The target was a YCII-related domain-containing protein from Actinomycetes.

Target sequence: MLIVELAFTANSERLAGRPAHRALLQGLHEEGHLVAAGPWADDTGALLVFDVERGELDRLLEADPYYRTPGVEVLGVREWAPVVGRGQLATPAAPGPPHR

Starting binder sequence: NSEEEAEERLRRYLRRAAEILLEQAKEEGMSEEFYEREKKAVEKAEKISPKALLMAVYKLAPAMEEEREKMKKKASQ

Structure prediction before any mutation:
Amino acid sequence: MLIVELAFTANSERLAGRPAHRALLQGLHEEGHLVAAGPWADDTGALLVFDVERGELDRLLEADPYYRTPGVEVLGVREWAPVVGRGQLATPAAPGPPHR
Amino acid sequence: NSEEEAEERLRRYLRRAAEILLEQAKEEGMSEEFYEREKKAVEKAEKISPKALLMAVYKLAPAMEEEREKMKKKASQ
């Protein structure tokens, strides 16, 4: 799996773009490409967990302008191999758990 | 051709994002007039290009926020 970490600073453009970005993330989650996404509890950044190949992740990061919005910084992309987890985190052969 | 496949995936993701936002507008009780207008704008943009569809999705979110503010002001009198 691929982990994307974001850092946030205060910016109205970031807040304006967030609903469209989250709708795109929800669609990716429904297809099993996004495992989870959300901000840190203090809203200083976010973590996104993708189940795609690196080439597809690079295309998604390039396509969505949210990642280049003032107030959003992509800190990095890291490969992550969970050894325990539930649903999609435990077994890559099945879709992830239902989301709300 | 892998570039065409990637573009088709992106178009699919963007269409779904637009559907999610439009469903939210309906669930929040935004007017039928608002919903139909925005739905038609998305459909028109999709016929043009994936970039036009992307722009439509990002325009839809502020349009919904503006509609929320109108509904809030009406409710507060």

All structures and all effects on binding described here were computed from models of the complex, and none was measured.

Design 1 introduced p.Arg9Lys/p.Tyr13Met into the binder's first helix. Arg9 had formed a salt bridge with target Glu56, while Tyr13 had packed against target Leu28, Glu31, His33 and Leu60 and hydrogen-bonded to His33 and Glu56. The modelled interface deteriorated sharply. Lys9 kept the salt bridge, but Met13 reached only target Leu28, suggesting that this version of the binder depended on the tyrosine's ring and hydroxyl.

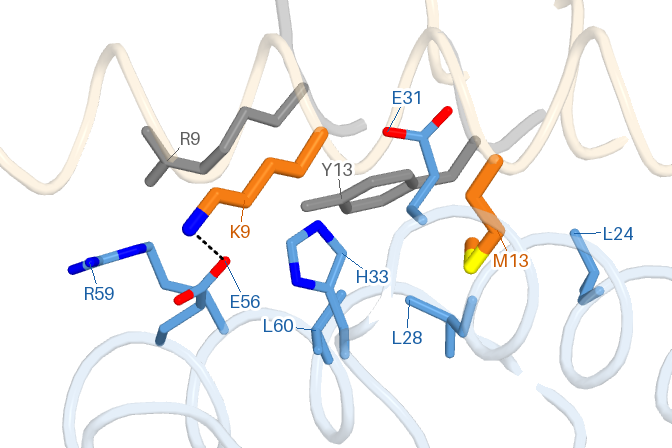
Binder p.Arg9Lys/p.Tyr13Met near target Leu28, His33 and Glu56, with old side chains in gray, new ones in orange and target residues in blue. In every panel, a dashed line is a polar contact in that particular model; the description keeps to bonds found in a majority of the models.

Design 2, p.Asn1Gln/p.Arg9Lys/p.Tyr13Met, repeated that pair and also replaced the binder's N-terminal asparagine, which had no stable target contact. It ranked far worse than the starting design. Gln1 also lacked stable contacts, Lys9 only grazed target His33 and Glu56, and Met13 again packed on Leu28 alone, so the same loss of contacts probably applied.

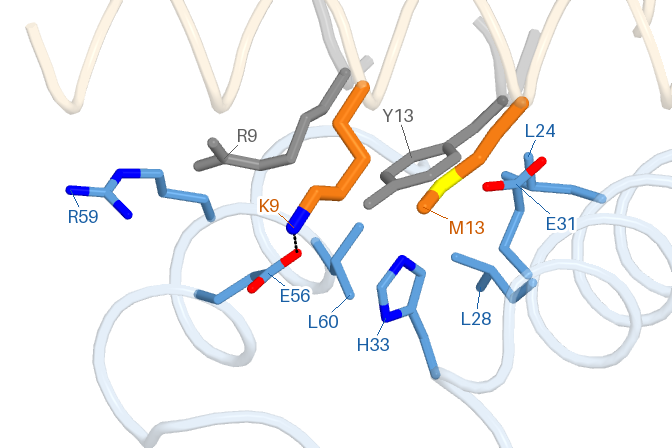
Binder p.Arg9Lys/p.Tyr13Met beside target Leu28, His33, Glu56 and Leu60.

Design 3 carried p.Arg9Tyr/p.Leu54Arg/p.Tyr58His. Besides the Arg9 salt bridge, this involved the binder's third helix, where Leu54 had packed on target Pro65, and Tyr58 had contacted target Gly17, Ala20 and Pro65 and hydrogen-bonded to Asp64. Predicted affinity fell steeply, and no reliable binding pose emerged. Placing a charge and a smaller ring against a largely nonpolar patch may have contributed.

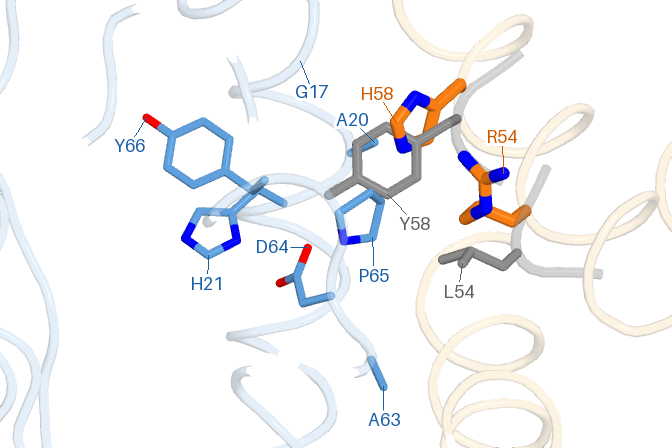
Binder p.Leu54Arg/p.Tyr58His near target Ala20, Asp64 and Pro65.

In design 4, p.Lys51Ile/p.Leu54Ile replaced a lysine without stable target contacts and the leucine resting on target Pro65. The predicted effect was neutral, and the starting design was kept. Ile51 stayed out of the interface, while Ile54 packed on target Asp64 and Pro65, apparently serving much as leucine had.

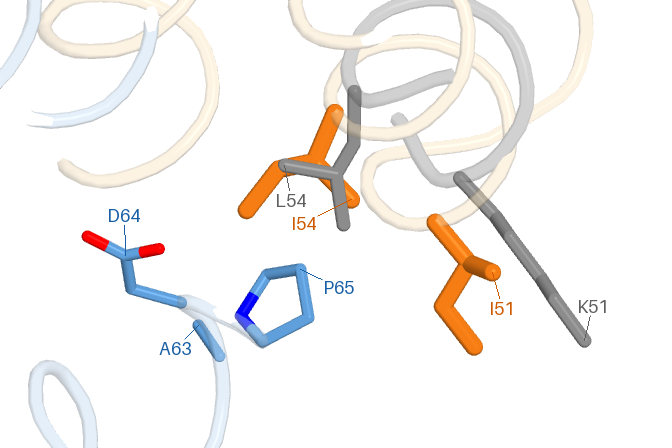
Binder p.Lys51Ile/p.Leu54Ile with target Ala63, Asp64 and Pro65.

Design 5 combined p.Arg12Tyr/p.Ile20Leu. Arg12 had packed against target Glu31 and formed a salt bridge with it, and Ile20 had lain on target Ala23 and Gln26. This design was expected to be a much weaker binder and could not be placed with confidence. Loss of the charge pair was a plausible cause, although the changed branching at binder position 20 could also have mattered.

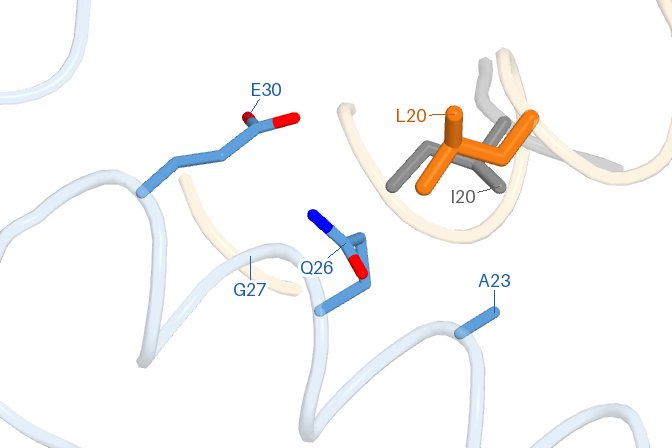
Binder p.Ile20Leu near target Ala23, Gln26 and Gly27.

Design 6, p.Arg9Glu/p.Tyr13Phe, altered the two binder residues that had made polar bonds with target Glu56. The predicted effect was strongly negative, with no dependable pose. Glutamate would be expected to repel that acidic residue, and phenylalanine lacks the hydroxyl with which Tyr13 had hydrogen-bonded.

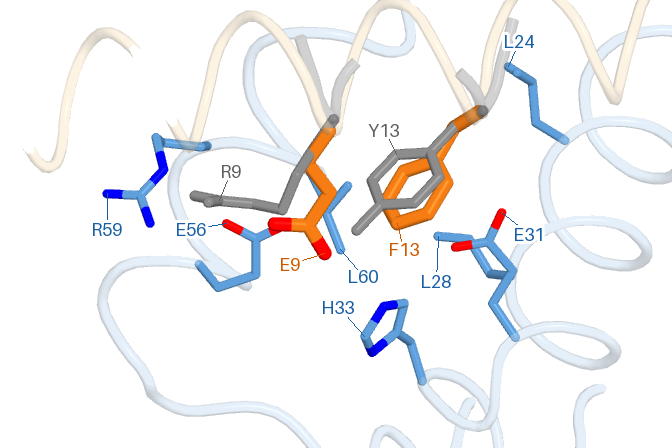
Binder p.Arg9Glu/p.Tyr13Phe beside target His33, Glu56 and Arg59.

Design 7 applied p.Arg9His/p.Ala61Met to the arginine paired with target Glu56 and the alanine packed on target Pro19. It ranked far worse, and its position on the target was uncertain. Histidine is short and mostly uncharged, so it may have failed to sustain the salt bridge, while methionine may have crowded a close approach.

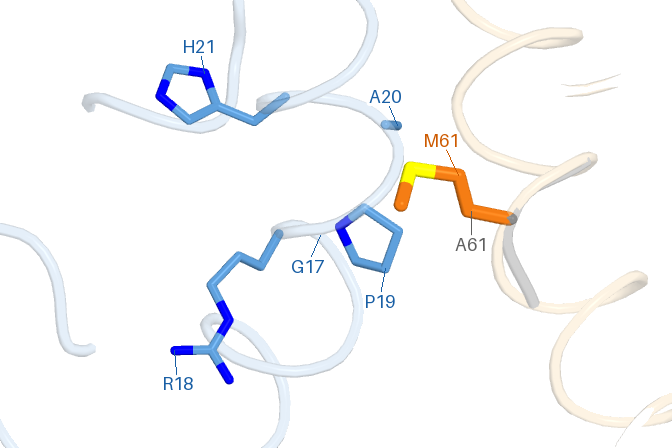
Binder p.Ala61Met, laid onto the earlier design's pose, near target Gly17, Pro19 and Ala20.

Design 8 introduced p.Asn1Gln/p.Ala6Met/p.Leu14Ala. Asn1 had no stable contact, Ala6 had packed on target Arg59, and Leu14 had only brushed target Leu24. The modelled interface improved, making this the best design so far. Met6 lay against both Glu56 and Arg59 of the target, while positions 1 and 14 stayed peripheral. Binder Glu3 gained a salt bridge with target Arg59, and binder Arg9 no longer sat close to that like charge. In the third helix, Leu54 and Val57 gained packing on target Leu24 and Ala20, respectively, while Ala61 eased away from Pro19. The longer methionine and a small repositioning of the binder may both have helped, but no substitution was tested alone.

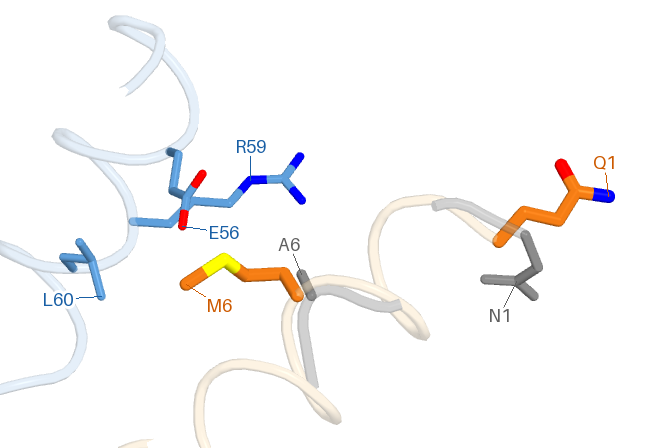
Binder p.Asn1Gln/p.Ala6Met with target Glu56, Arg59 and Leu60.

Design 9 added p.Met6Phe/p.Tyr13Lys to design 8, replacing the methionine on target Glu56 and Arg59 and the tyrosine bonded to target His33 and Glu56. Predicted affinity was essentially unchanged, and neither substitution was kept. Phe6 extended its packing to target Leu60 and Ala63, whereas Lys13 touched Leu28 and Leu60 without the hydrogen bonds. Binder Arg9 also came close to target Arg59 again. Gains at position 6 may have offset these costs.

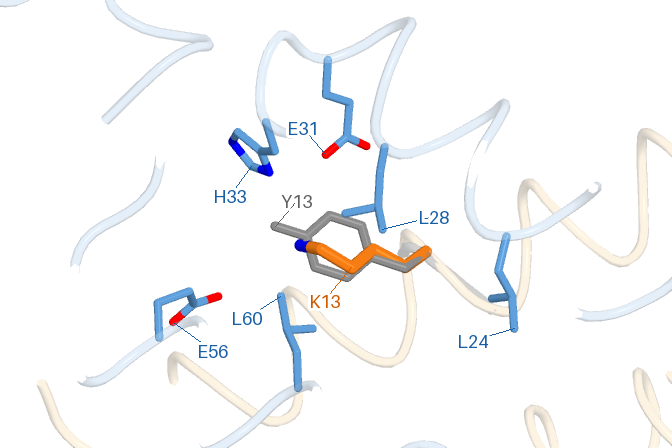
Binder p.Tyr13Lys among target Leu28, Glu31, His33 and Leu60.

In design 10, p.Glu3Arg/p.Arg16Glu reversed the charges of binder residues that had formed salt bridges with target Arg59 and Glu30, respectively. The modelled interface deteriorated severely, leaving no trustworthy pose. Each substitution would have turned an attraction into a repulsion, the likely explanation.

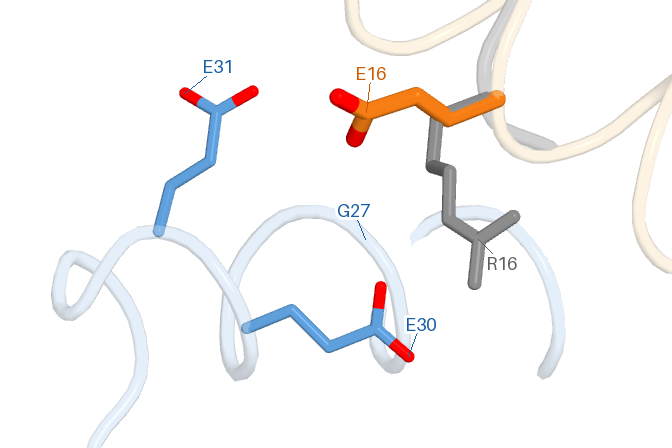
Binder p.Arg16Glu near target Gly27, Glu30 and Glu31.

Design 11 carried p.Arg16Asn/p.Tyr58Asn/p.Ala61Ile. Arg16 had paired with target Glu30, and Ala61 had lightly touched target Ala16, Pro19 and Ala20. Tyr58 had hydrogen-bonded to target Asp64 within a broad patch that included Gly17, Ala20, His21, Leu24, Pro65 and Tyr66. A much weaker binder was predicted, without a confident placement. Asparagine could supply neither the arginine's charge nor the tyrosine's surface, and either loss may have been responsible, as may the added bulk at position 61.

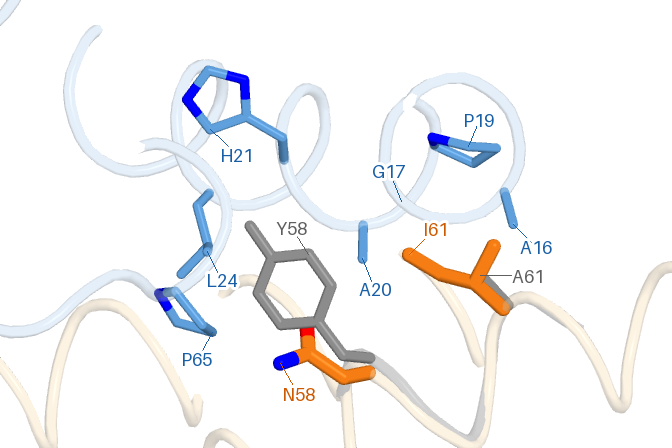
Binder p.Tyr58Asn/p.Ala61Ile, laid onto the earlier design's pose, near target Pro19, Ala20, Leu24 and Pro65.

Design 12, p.Arg16Glu/p.Tyr58Trp, again changed the partner of target Glu30 and the tyrosine bonded to target Asp64. Predicted affinity dropped markedly, and the pose was unresolved. Because the charge reversal was shared with design 10, it was a likely contributor, and the fit of tryptophan could not be judged separately.

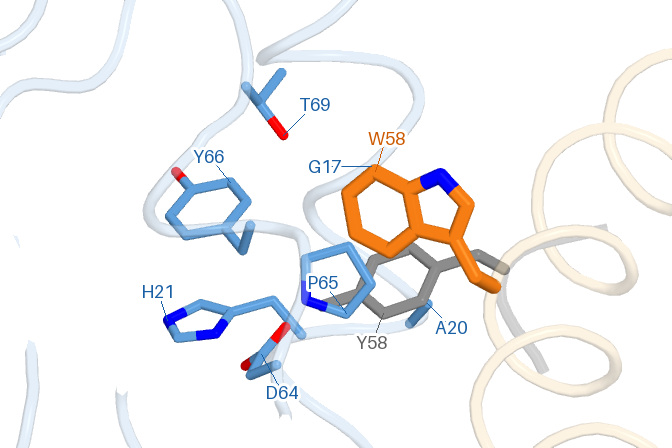
Binder p.Tyr58Trp beside target Ala20, His21, Asp64 and Pro65.

Design 13 combined p.Glu3Arg/p.Ala17Val/p.Leu54Tyr. Glu3 had paired with target Arg59, Ala17 had packed on target Ala23 and Leu24, and Leu54 on target Leu24, Ala63 and Pro65. The result ranked far below design 8 and gave no reliable pose. Repulsion from target Arg59 and crowding around Leu24 were both possible causes.

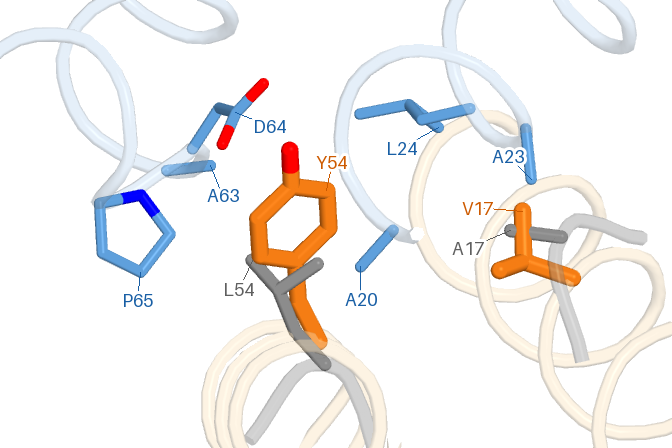
Binder p.Ala17Val/p.Leu54Tyr near target Ala23, Leu24, Ala63 and Pro65.

Design 14 applied p.Tyr13Lys/p.Ile20Phe to the tyrosine bonded to target His33 and Glu56 and the isoleucine on target Ala23 and Gln26. The predicted effect was large and negative, and the binder could not be positioned reliably. Lys13 had been tolerated in design 9, so either the ring at position 20 fitted poorly or the lysine needed Phe6 to compensate.

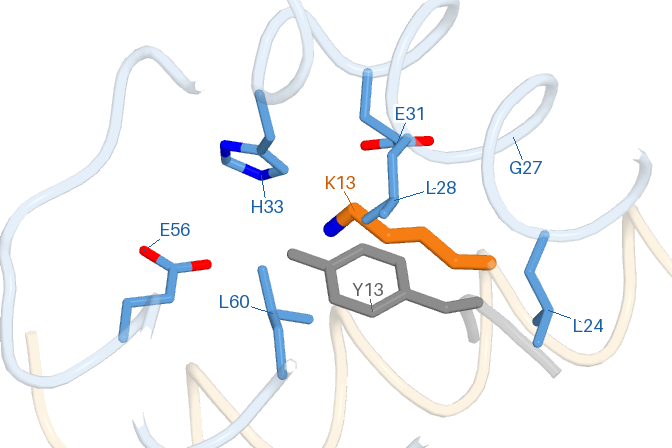
Binder p.Tyr13Lys with target Leu24, Leu28, His33 and Glu56.

Design 15 introduced p.Leu10Ile/p.Tyr13Met into design 8. Leu10 had packed on target Ala63, and Tyr13 still had its packing and hydrogen bonds around target His33. Predicted affinity rose, and this became the best design so far. Ile10 kept the Ala63 contact, and Met13 packed against target Leu24, Leu28 and Leu60. Binder Arg9 shifted its packing from target Glu56 to His33, gaining a hydrogen bond there, while binder Gln1 reached Glu56. Methionine had touched only Leu28 in designs 1 and 2, so its fit among the leucines probably depended on the surrounding binder residues.

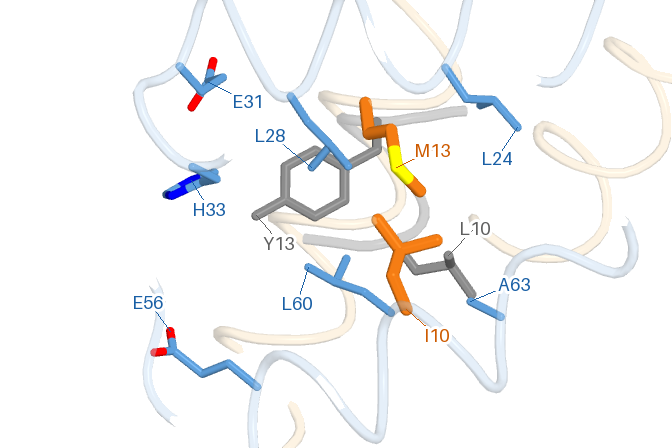
Binder p.Leu10Ile/p.Tyr13Met against target Leu24, Leu28, Leu60 and Ala63.

Design 16 added p.Arg9Lys/p.Leu54Val to design 15. Arg9 had packed on and hydrogen-bonded to target His33 while pairing with Glu56, and Leu54 had packed on target Leu24, Ala63 and Pro65. This design was expected to be a stronger binder and became the best design so far. Lys9 kept the salt bridge and the His33 packing but not the hydrogen bond, Val54 made only glancing contacts, and binder Met13 lost target Leu60. These contacts did not explain the gain.

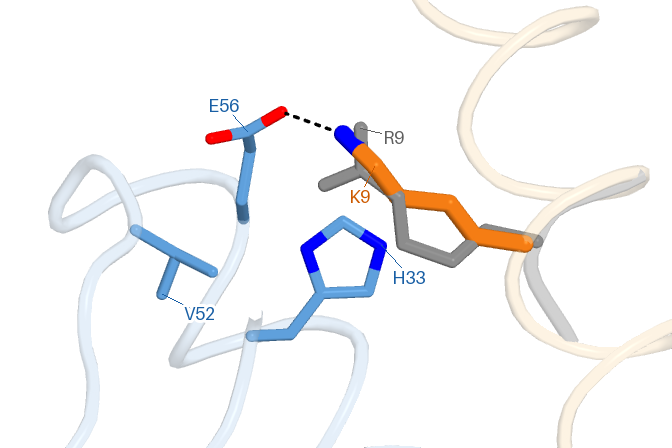
Binder p.Arg9Lys near target His33, Val52 and Glu56.

Design 17, p.Lys9Arg/p.Tyr58Leu, changed the lysine contacting target His33 and Glu56, and the tyrosine that had covered target Gly17, Ala20, Leu24 and Pro65 and bonded to Asp64. It ranked worse than design 16. Arg9 preserved the lysine's contacts, whereas Leu58 touched only target Pro65. Loss of the ring and its hydrogen bond was the likelier cause, although the return to arginine may have contributed.

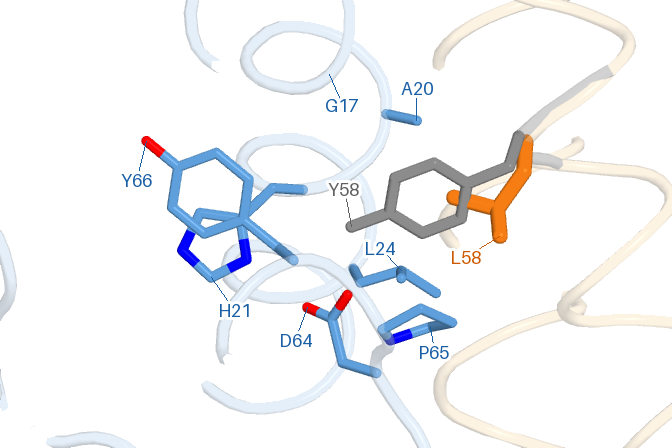
Binder p.Tyr58Leu near target Ala20, Leu24, Asp64 and Pro65.

In design 18, p.Glu7Gln/p.Val54Ile replaced a glutamate paired with target Arg59 and the valine skimming target Leu24, Ala63 and Pro65. The modelled interface was about as good as before, and design 16 was retained. Gln7 made only faint contact with Arg59, while Ile54 packed on Leu24 and Ala63. The added packing may have balanced the lost salt bridge, or neither mattered much.

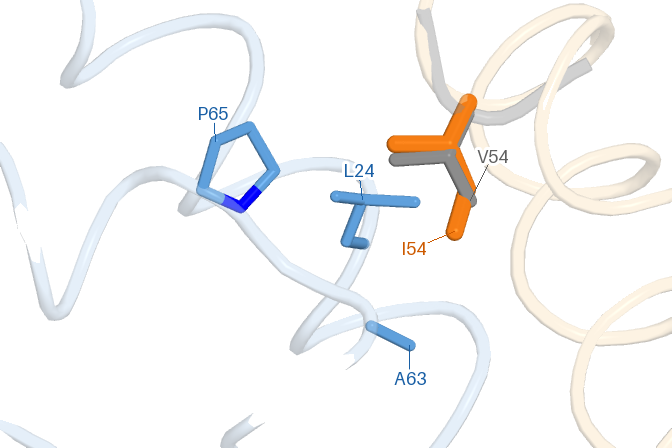
Binder p.Val54Ile with target Leu24, Ala63 and Pro65.

Design 19 carried p.Lys9Gly/p.Met13Tyr/p.Ala56Leu. Lys9 had contacted target His33 and Glu56, Met13 had packed on target Leu24 and Leu28, and Ala56 had no stable contact. Predicted affinity fell substantially. Neither Gly9 nor Leu56 engaged the target, Tyr13 packed on target Leu24, Leu28 and Leu60 without recovering its hydrogen bonds, and binder Met6 lost Leu60. Glycine removed the salt bridge and tends to destabilize helices, making it the most plausible cause.

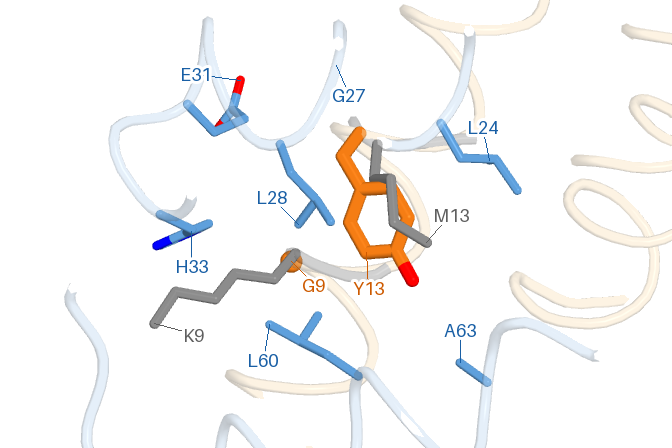
Binder p.Lys9Gly/p.Met13Tyr near target Leu24, Leu28, His33 and Leu60.

Design 16 was the best overall. It carried p.Asn1Gln/p.Ala6Met/p.Arg9Lys/p.Leu10Ile/p.Tyr13Met/p.Leu14Ala/p.Leu54Val, ranked far better than the starting design and had a confidently predicted interface.

Final binder sequence: QSEEEMEEKIRRMARRAAEILLEQAKEEGMSEEFYEREKKAVEKAEKISPKALVMAVYKLAPAMEEEREKMKKKASQ

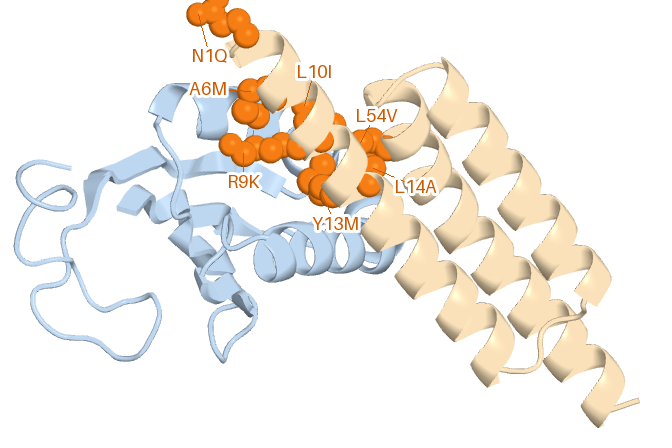
The whole final complex, with the target in pale blue, the binder in pale orange and side chains differing from the start as orange spheres.

Against this target, the predictions favored a first helix with nonpolar packing flanked by complementary charges. Binder Met6 lay on target Glu56, Arg59 and Leu60, Ile10 on Ala63, and Met13 on Leu24 and Leu28, although methionine at 13 was favorable only after neighboring positions had changed. Binder Ala17, Ile20 and Leu21 covered target Ala23, Leu24 and Gln26. Positive side chains were favored at binder positions 9, 12 and 16, opposite target Glu56, Glu31 and Glu30. Glutamates at 3 and 7 faced target Arg59, with the one at 7 apparently dispensable. In the third helix, the models favored tyrosine at 58, spanning target Ala20, Leu24 and Pro65 and bonding to Asp64, supported by a modest aliphatic residue at 54 and by Val57 and Ala61 on target Ala20.

The predictions disfavored designs that reversed paired charges, removed the positive charge at binder position 9, 12 or 16, replaced Tyr58 or Ile20, or added bulk at 17, 54 or 61. Because substitutions were always tested in combination, these preferences remained inferences for any single position.